Biochemist: The target is a DUF3263 domain-containing protein from Actinomycetes: MSQVMHETDRAGVLSERDAAILDFEKSWWTARVSKEQEIRDRFGLSSARYYQILNALIDRPEALEHDPLLVKRLRRLREQRHRDRSAHRLAR

The starting nanobody, numbered sequentially along its chain, is: QLQLVESGGGLVQAGGSMRLSCAASGSLKDYIVGWHRQAPGKQRELVAAIRWDGTKYDDSVKGRFTISRDNTKNTVYLQMNSLKVEDTAVYYCARIDITFGPKVYWGQGTQVTVSS

Modelled complex:
């Protein structure tokens, strides 16, 4: 029963990996090793691929349902970083 | 560009107290903000950090130092009590964003000197 629900949930909810990525974004700062090393150890991903996945993930409604406060915070952080790049281009 | 300005450092006798302030030119509320210190000849080390859901402290300062923030003033504080000579260092404020790749903004630092 739970295995079947996980299969149908993949069509409308987060995969195990995507849920784990969101949970990791909440917990990583307490780890003794670097974030990049934890990403490699936990997910088998390069940093570049991980951030590509994370960037797409936080736009999904399923991610918002999983942890609304975290996802809203991550979206704000992304927007601030984008504004920082735009302000840099205008400084001529 | 985000600017971080530390203040409140100076000379204090052992056993004394001091409060450091880190004023930011932008919002700090969603970020990890850390106080770091660097004594002469040593590497910079994390002293305390604050995030929306909690705080962390190096074992050497637990029970003596308290990190706090006032988001309405974009300011983070480090209350330092029961100061020891070994707390002597330049203290740096940092805004840490490693959500979409590492980016750390550092202040210029403020000197804390604890005399016996």
């Amino acid at each position: 029963m739970s295995q079947v629900m996980h299969e149908t949930d993949r069509a409308g909810v987060l995969s195990e990996r995507d849920a784990a990525i969101l949970d990791f974004e909440k917990s990583w700062w307490t780890a003794r090793v670097s974030k990049e090393q934890e990403i490699r150890d936990r997910f088998g991903l390069s940093s570049a691929r991980y951030y590509q996945i994370l960037n797409a993930l936080i736009d999904r409604p399923e991610a918002l349902e999983h942890d609304p406060l975290l996802v809203k915070r991550l979206r704000r952080l992304r927007e601030q970083r984008h504004r920082d790049r735009s302000a840099h281009r205008l400084a001529r | 560009q985000l600017q971080l300005v530390e203040s409140g450092g100076g000379l204090v006798q052992a056993g004394g107290s001091m409060r450091l302030s880190c004023a930011a030119s932008g919002s700090l509320k969603d970020y990890i903000v850390g106080w770091h210190r660097q004594a002469p000849g040593k590497q910079r080390e994390l002293v305390a950090a604050i995030r929306w859901d909690g705080t962390k402290y190096d074992d050497s300062v637990k029970g003596r130092f308290t990190i706090s923030r006032d988001n309405t003033k974009n300011t983070v504080y480090l209350q330092m009590n029961s100061l020891k000579v070994e707390d002597t260092a330049v203290y740096y404020c940092a805004r840490i964003d490693i959500t979409f790749g590492p980016k750390v903004y550092w202040g210029q630092g403020t000197q804390v000197t604890v005399s016996s």

Structural biologist: All the structures and binding outcomes here are computed predictions, not laboratory measurements.

Biochemist: Evaluate the first round, D30N in CDR1 with G101R in CDR3: better binder, worse binder, or equivalent?

Structural biologist: A far worse binder, by prediction. The binder's D30 forms salt bridges with the target's R73 and R76, and its G101 backbone hydrogen-bonds to target R81. The mutant has no reliable pose to inspect. Removing a negative charge and adding a positive one probably suits this arginine-rich surface poorly, but the effects can't be separated. The parent sequence stays.

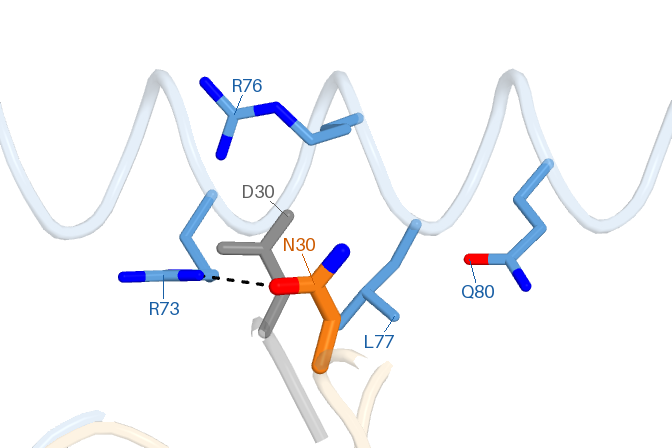
D30N near target R73, R76, L77 and Q80, with the old side chain gray, the new one orange and target residues blue. Here and below, any dashes link polar atoms that lie close in one sampled model; the text goes by what most predictions agree on, which may be fewer bonds.

Biochemist: Good or bad for binding: Y31F with I32L, both in CDR1?

Structural biologist: Good, the prediction says, and this becomes the parent sequence. Both keep their target partners: L77 and Q80 for position 31, W28 and W29 for position 32. Elsewhere, binder D53 reaches target W29, while the binder's T99 and F100 lose target L74 and N55, respectively. Dropping a hydroxyl and moving a branch may improve the hydrophobic fit, though the contacts don't clearly explain the gain.

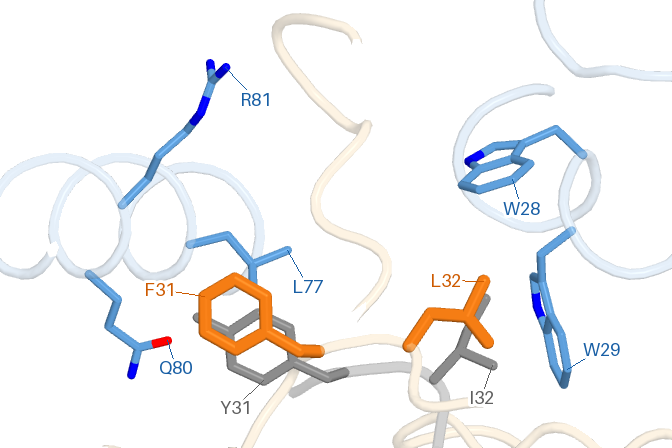
Y31F and I32L beside target W28, W29, L77, Q80 and R81.

Biochemist: Would T99F in CDR3 tighten or loosen the grip on the target?

Structural biologist: It is predicted to loosen it, so T99 stays. Threonine's backbone hydrogen bond to target K35 gives way to one with R81, and the new ring lies against target L54, I58, L74, L77 and R78. However, binder F100 loses L54 and I58, and binder I98 loses its backbone bond to K35. The neighboring rings seem to compete for one hydrophobic patch.

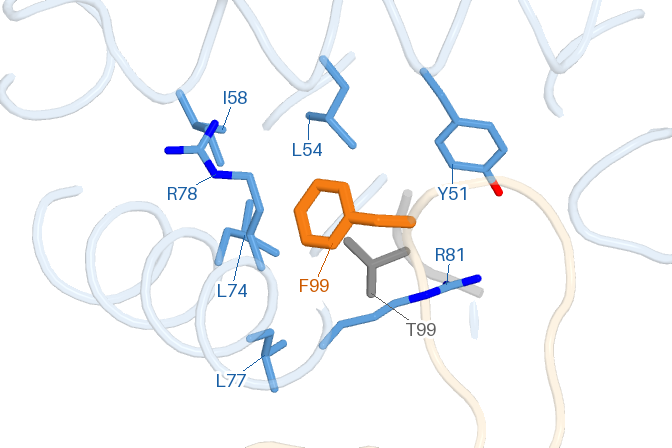
T99F among target L54, I58, L74, L77, R78 and R81.

Biochemist: Does K56I in CDR2, with I98T in CDR3, hurt binding?

Structural biologist: No, predicted binding is essentially unchanged, and the parent sequence stands. Binder position 56 gives up hydrogen bonds to the backbone of target W29 and A31, but still rests on W29 and adds T30. The smaller T98 stops packing against target W28 and K35, while its backbone bonds to K35 and Y51. Binder D58 gains a salt bridge with target R32. The gains and losses may cancel.

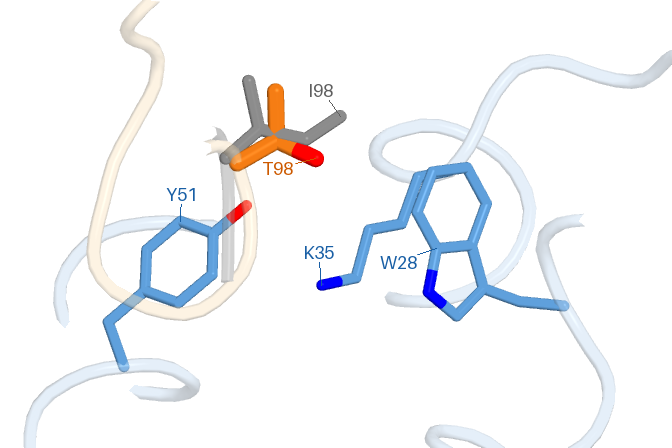
I98T with target W28, K35 and Y51.

Biochemist: Evaluate R95N with T99W, both in CDR3: better, worse, or equivalent?

Structural biologist: Worse in the prediction, so neither is kept. Asparagine loses the salt bridge from binder R95 to target D84. The tryptophan settles on target L54 and I58, while binder F100 loses target L54 and L74. That resembles the competition seen with T99F, although either mutation could be responsible.

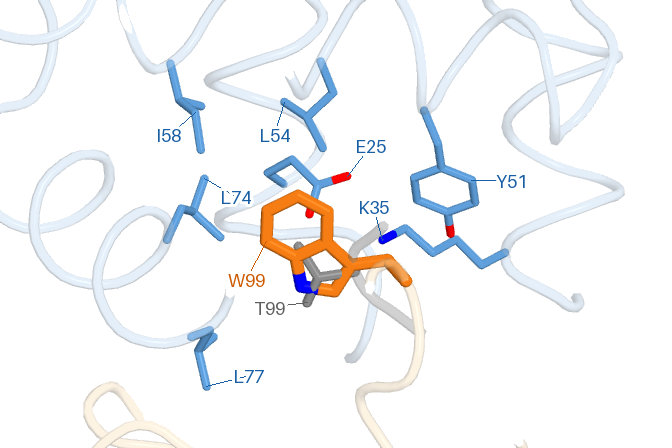
T99W near target E25, K35, L54, I58 and L74.

Biochemist: Good or bad for binding: W52Q in CDR2 with G101L in CDR3?

Structural biologist: Very bad, as modelled, and both are dropped. Binder W52 covers target L70 and R73, while binder G101 only grazes target Y51 and R81. The mutant can't be placed with confidence. Glutamine lacks tryptophan's broad face, and leucine may not fit where glycine does, but both explanations are inferences.

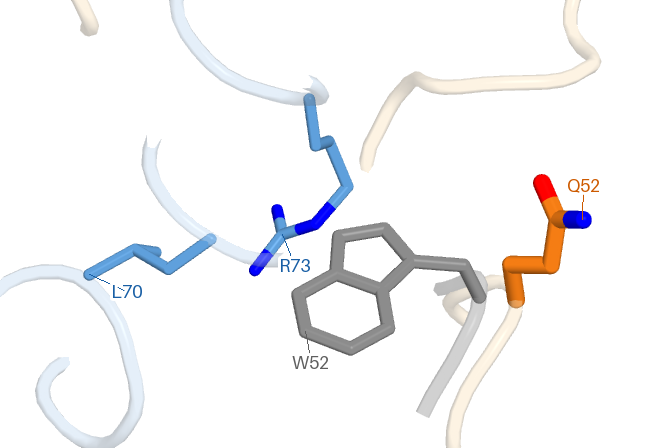
W52Q beside target L70 and R73.

Biochemist: Would L32I in CDR1, with D53G in CDR2, tighten or loosen the grip?

Structural biologist: Loosen it, by prediction, so the parent sequence holds. The restored isoleucine still touches target W28 and W29, but glycine loses the contact binder D53 makes with W29. That loss, a more flexible loop or isoleucine's shape could each contribute.

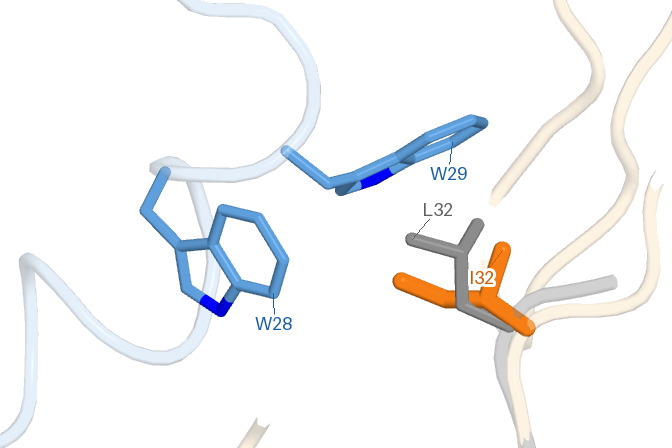
L32I against target W28 and W29.

Biochemist: Does F31Y in CDR1, with D97L in CDR3, hurt binding?

Structural biologist: Yes, it hurts predicted binding, and neither carries forward. Tyrosine keeps target L77 but loses Q80. Leucine meets target L77 and R81, yet removes a negative charge beside that arginine. Binder T99 gains hydrogen bonds to target E25 and K35, while binder F100 exchanges target L74 and L77 for N55. The new contacts apparently don't repay the losses.

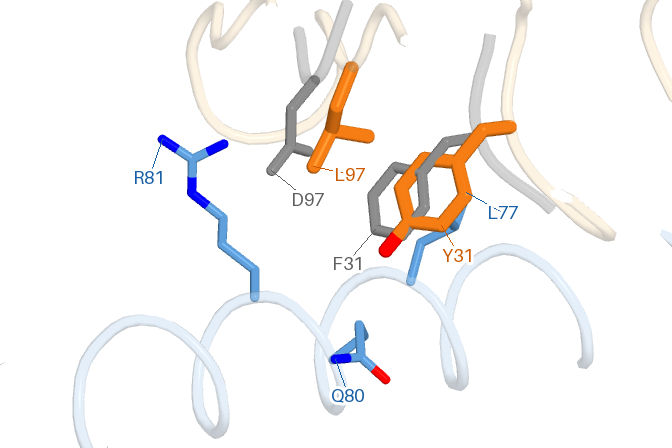
F31Y and D97L with target L77, Q80 and R81.

Biochemist: Evaluate G54I with K56I, both in CDR2: better, worse, or equivalent?

Structural biologist: A better predicted binder, and the new parent sequence. Binder I54 rests against target W29, which glycine hardly reaches, and binder I56 trades lysine's hydrogen bonds for packing across target W29, T30 and R32. Binder D58 again pairs with R32. Burying W29 plausibly outweighs losing binder D30's salt bridge to target R73 and binder R51's bonds to the backbone of target E25 and K26. Neither mutation earns the credit alone.

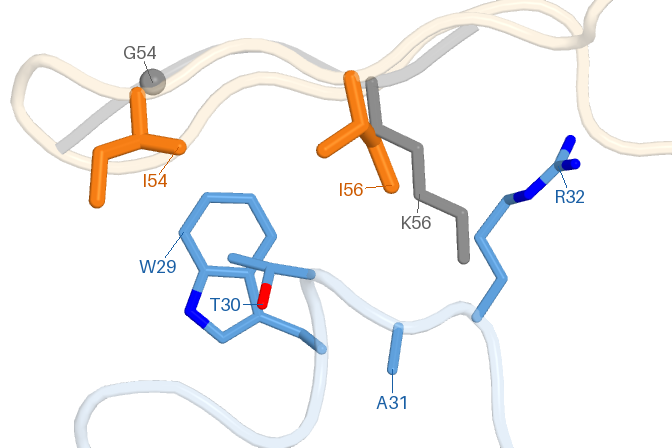
G54I and K56I around target W29, T30, A31 and R32.

Biochemist: Good or bad for binding: I98W in CDR3?

Structural biologist: The prediction is very bad, so it is discarded. Tryptophan keeps the contact with target W28 and the backbone bond to K35, but no longer packs against K35, and binder L32 comes away from W28. The large ring probably crowds this corner.

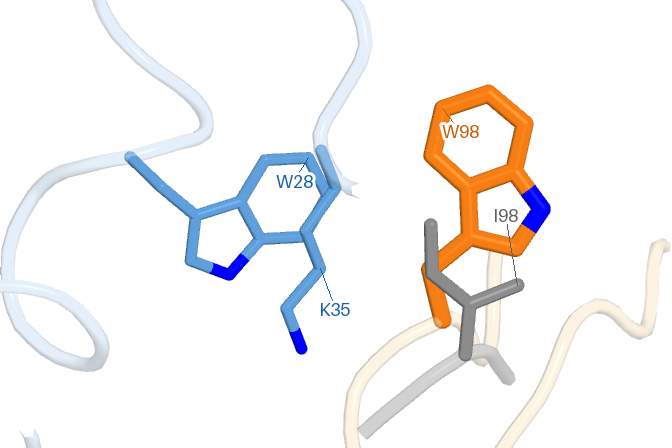
I98W beside target W28 and K35.

Biochemist: Would R51D in CDR2 tighten or loosen the grip?

Structural biologist: It is expected to loosen it greatly, so R51 stays. Aspartate still touches target W29, and both it and binder D30 form salt bridges with target R73. But the binder loses its L32 contact with target W28, and its D58 and D97 salt bridges to target R32 and R81. The reversed charge may pull the binder toward R73 at the expense of the wider interface.

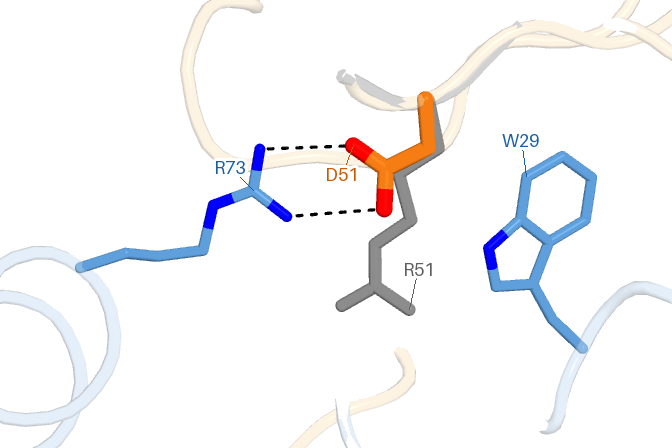
R51D near target W29 and R73, with the old binder overlaid on the new pose.

Biochemist: Does I98T by itself hurt binding?

Structural biologist: No, it is predicted to help, and it joins the parent sequence. Threonine keeps the backbone bond to target K35 while giving up packing on W28 and K35. Next door, binder T99 now touches and hydrogen-bonds to target E25. A smaller, more polar residue may let CDR3 settle. The same mutation gives no net gain alongside K56I on the earlier parent sequence, so context may matter.

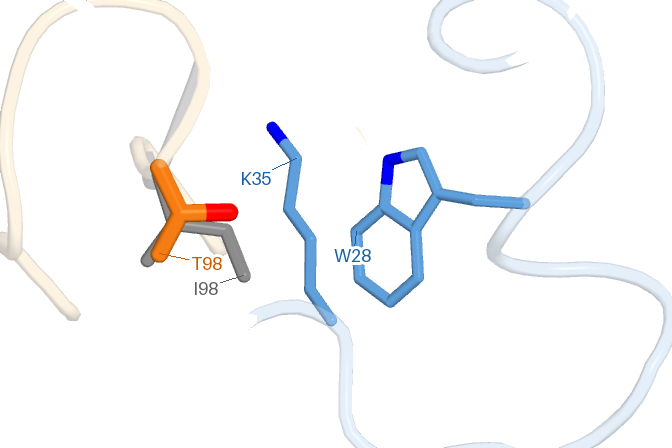
I98T beside target W28 and K35.

Biochemist: Evaluate Y57N in CDR2: better, worse, or equivalent?

Structural biologist: Equivalent, as computed, so Y57 remains. The tyrosine only brushes target R32, and asparagine finds no lasting partner, though binder A49 gains contact with target W29. Position 57 seems to contribute little.

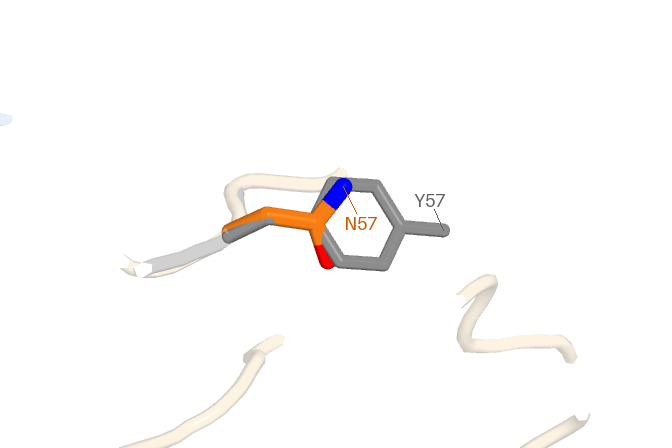
Y57N, with no target residue close enough to draw.

Biochemist: Good or bad for binding: F31M with L32W, both in CDR1?

Structural biologist: Very bad, by prediction, and neither is adopted. In the parent sequence, F31 lies on target L77 and Q80, and L32 on target W28 and W29. No dependable pose emerges for the mutant. Another tryptophan may be too bulky beside those two, though losing the phenylalanine ring could also matter.

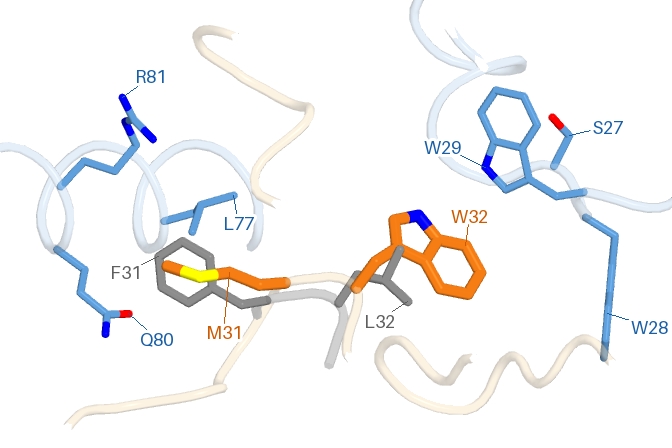
F31M and L32W near target W28, W29, L77 and Q80.

Biochemist: Would S27T in CDR1, with F100W in CDR3, tighten or loosen the grip?

Structural biologist: Loosen it sharply, in the prediction, so the parent sequence is unchanged. Binder position 27 touches target Q80 either way. Tryptophan keeps target I58, L77, R78 and R81 but swaps L54 and N55 for Y51. The binder's T99 also loses target E25, and T98 replaces L32 against target W28. An oversized ring is the likelier cause, though this round doesn't isolate it.

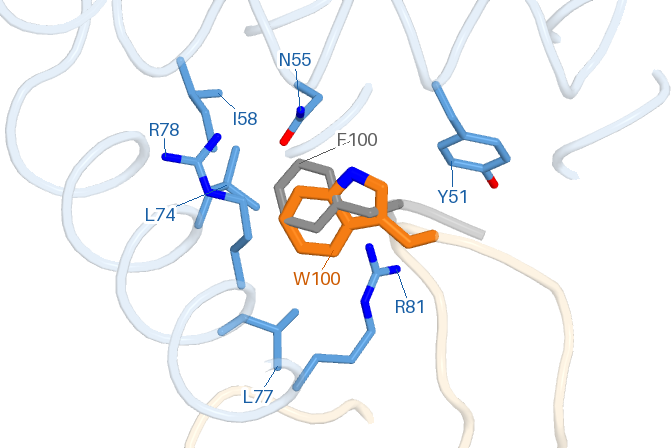
F100W among target Y51, N55, I58, L77, R78 and R81.

Biochemist: Does R95N by itself hurt binding?

Structural biologist: Yes, it badly hurts predicted binding, so R95 stays. The short, neutral asparagine loses the salt bridge to target D84 and merely skims R81. Binder S27 also leaves target Q80, and binder T98 loses its backbone bond to target K35, although binder T99 gains a bond there. The charge pair likely anchors this edge of the interface.

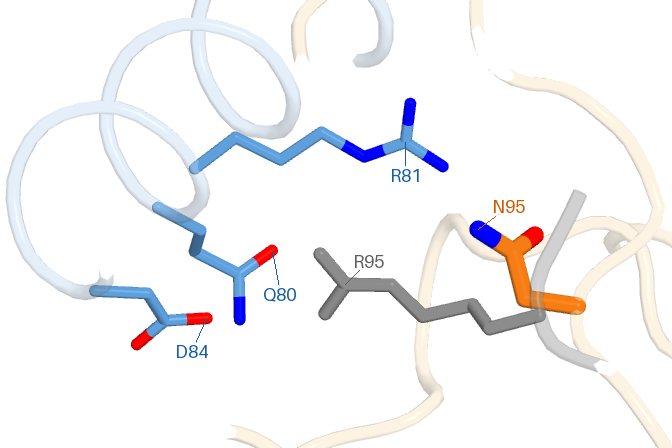
R95N near target Q80, R81 and D84.

Biochemist: Which design comes out best overall?

Structural biologist: The one carrying Y31F, I32L, G54I, K56I and I98T. It is predicted to bind far better than the start, with a confidently modelled interface: QLQLVESGGGLVQAGGSMRLSCAASGSLKDFLVGWHRQAPGKQRELVAAIRWDITIYDDSVKGRFTISRDNTKNTVYLQMNSLKVEDTAVYYCARIDTTFGPKVYWGQGTQVTVSS

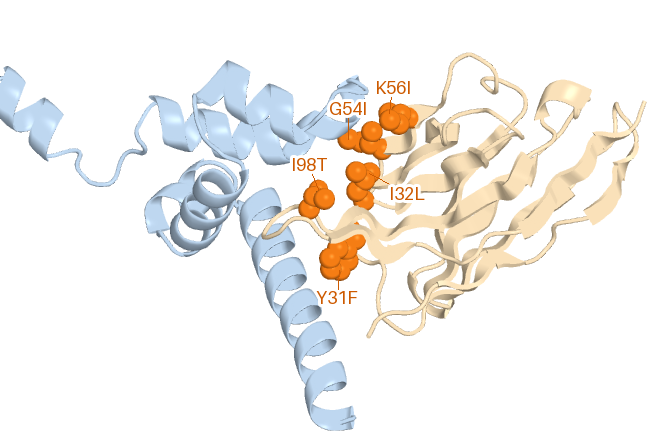
The final complex, with the target pale blue, the binder pale orange and side chains that differ from the start as orange spheres.

Biochemist: What does this target want from a binder?

Structural biologist: The predictions favor well-fitted hydrophobic side chains on two patches. Around target W28 and W29, that means leucine at binder position 32 and isoleucines at 54 and 56. On the helical surface bearing target L54, I58 and L77, it means phenylalanine at binder position 100. Nearby, binder F31 covers target L77 and Q80, and binder W52 covers target L70 and R73.

They also favor complementary charges, most clearly binder R95 against target D84, with the binder's D30 and D58 facing target R76 and R32. Small, polar threonines at binder positions 98 and 99 suit target K35 and E25.

On the binder, they argue against aromatic rings at 98 or 99, aspartate at 51, and losing R95. Tryptophan at 32 or 100 and larger residues in place of G101 also look unfavorable, though those appear only in paired mutations. Added contacts often fail to help when they displace a neighbor's.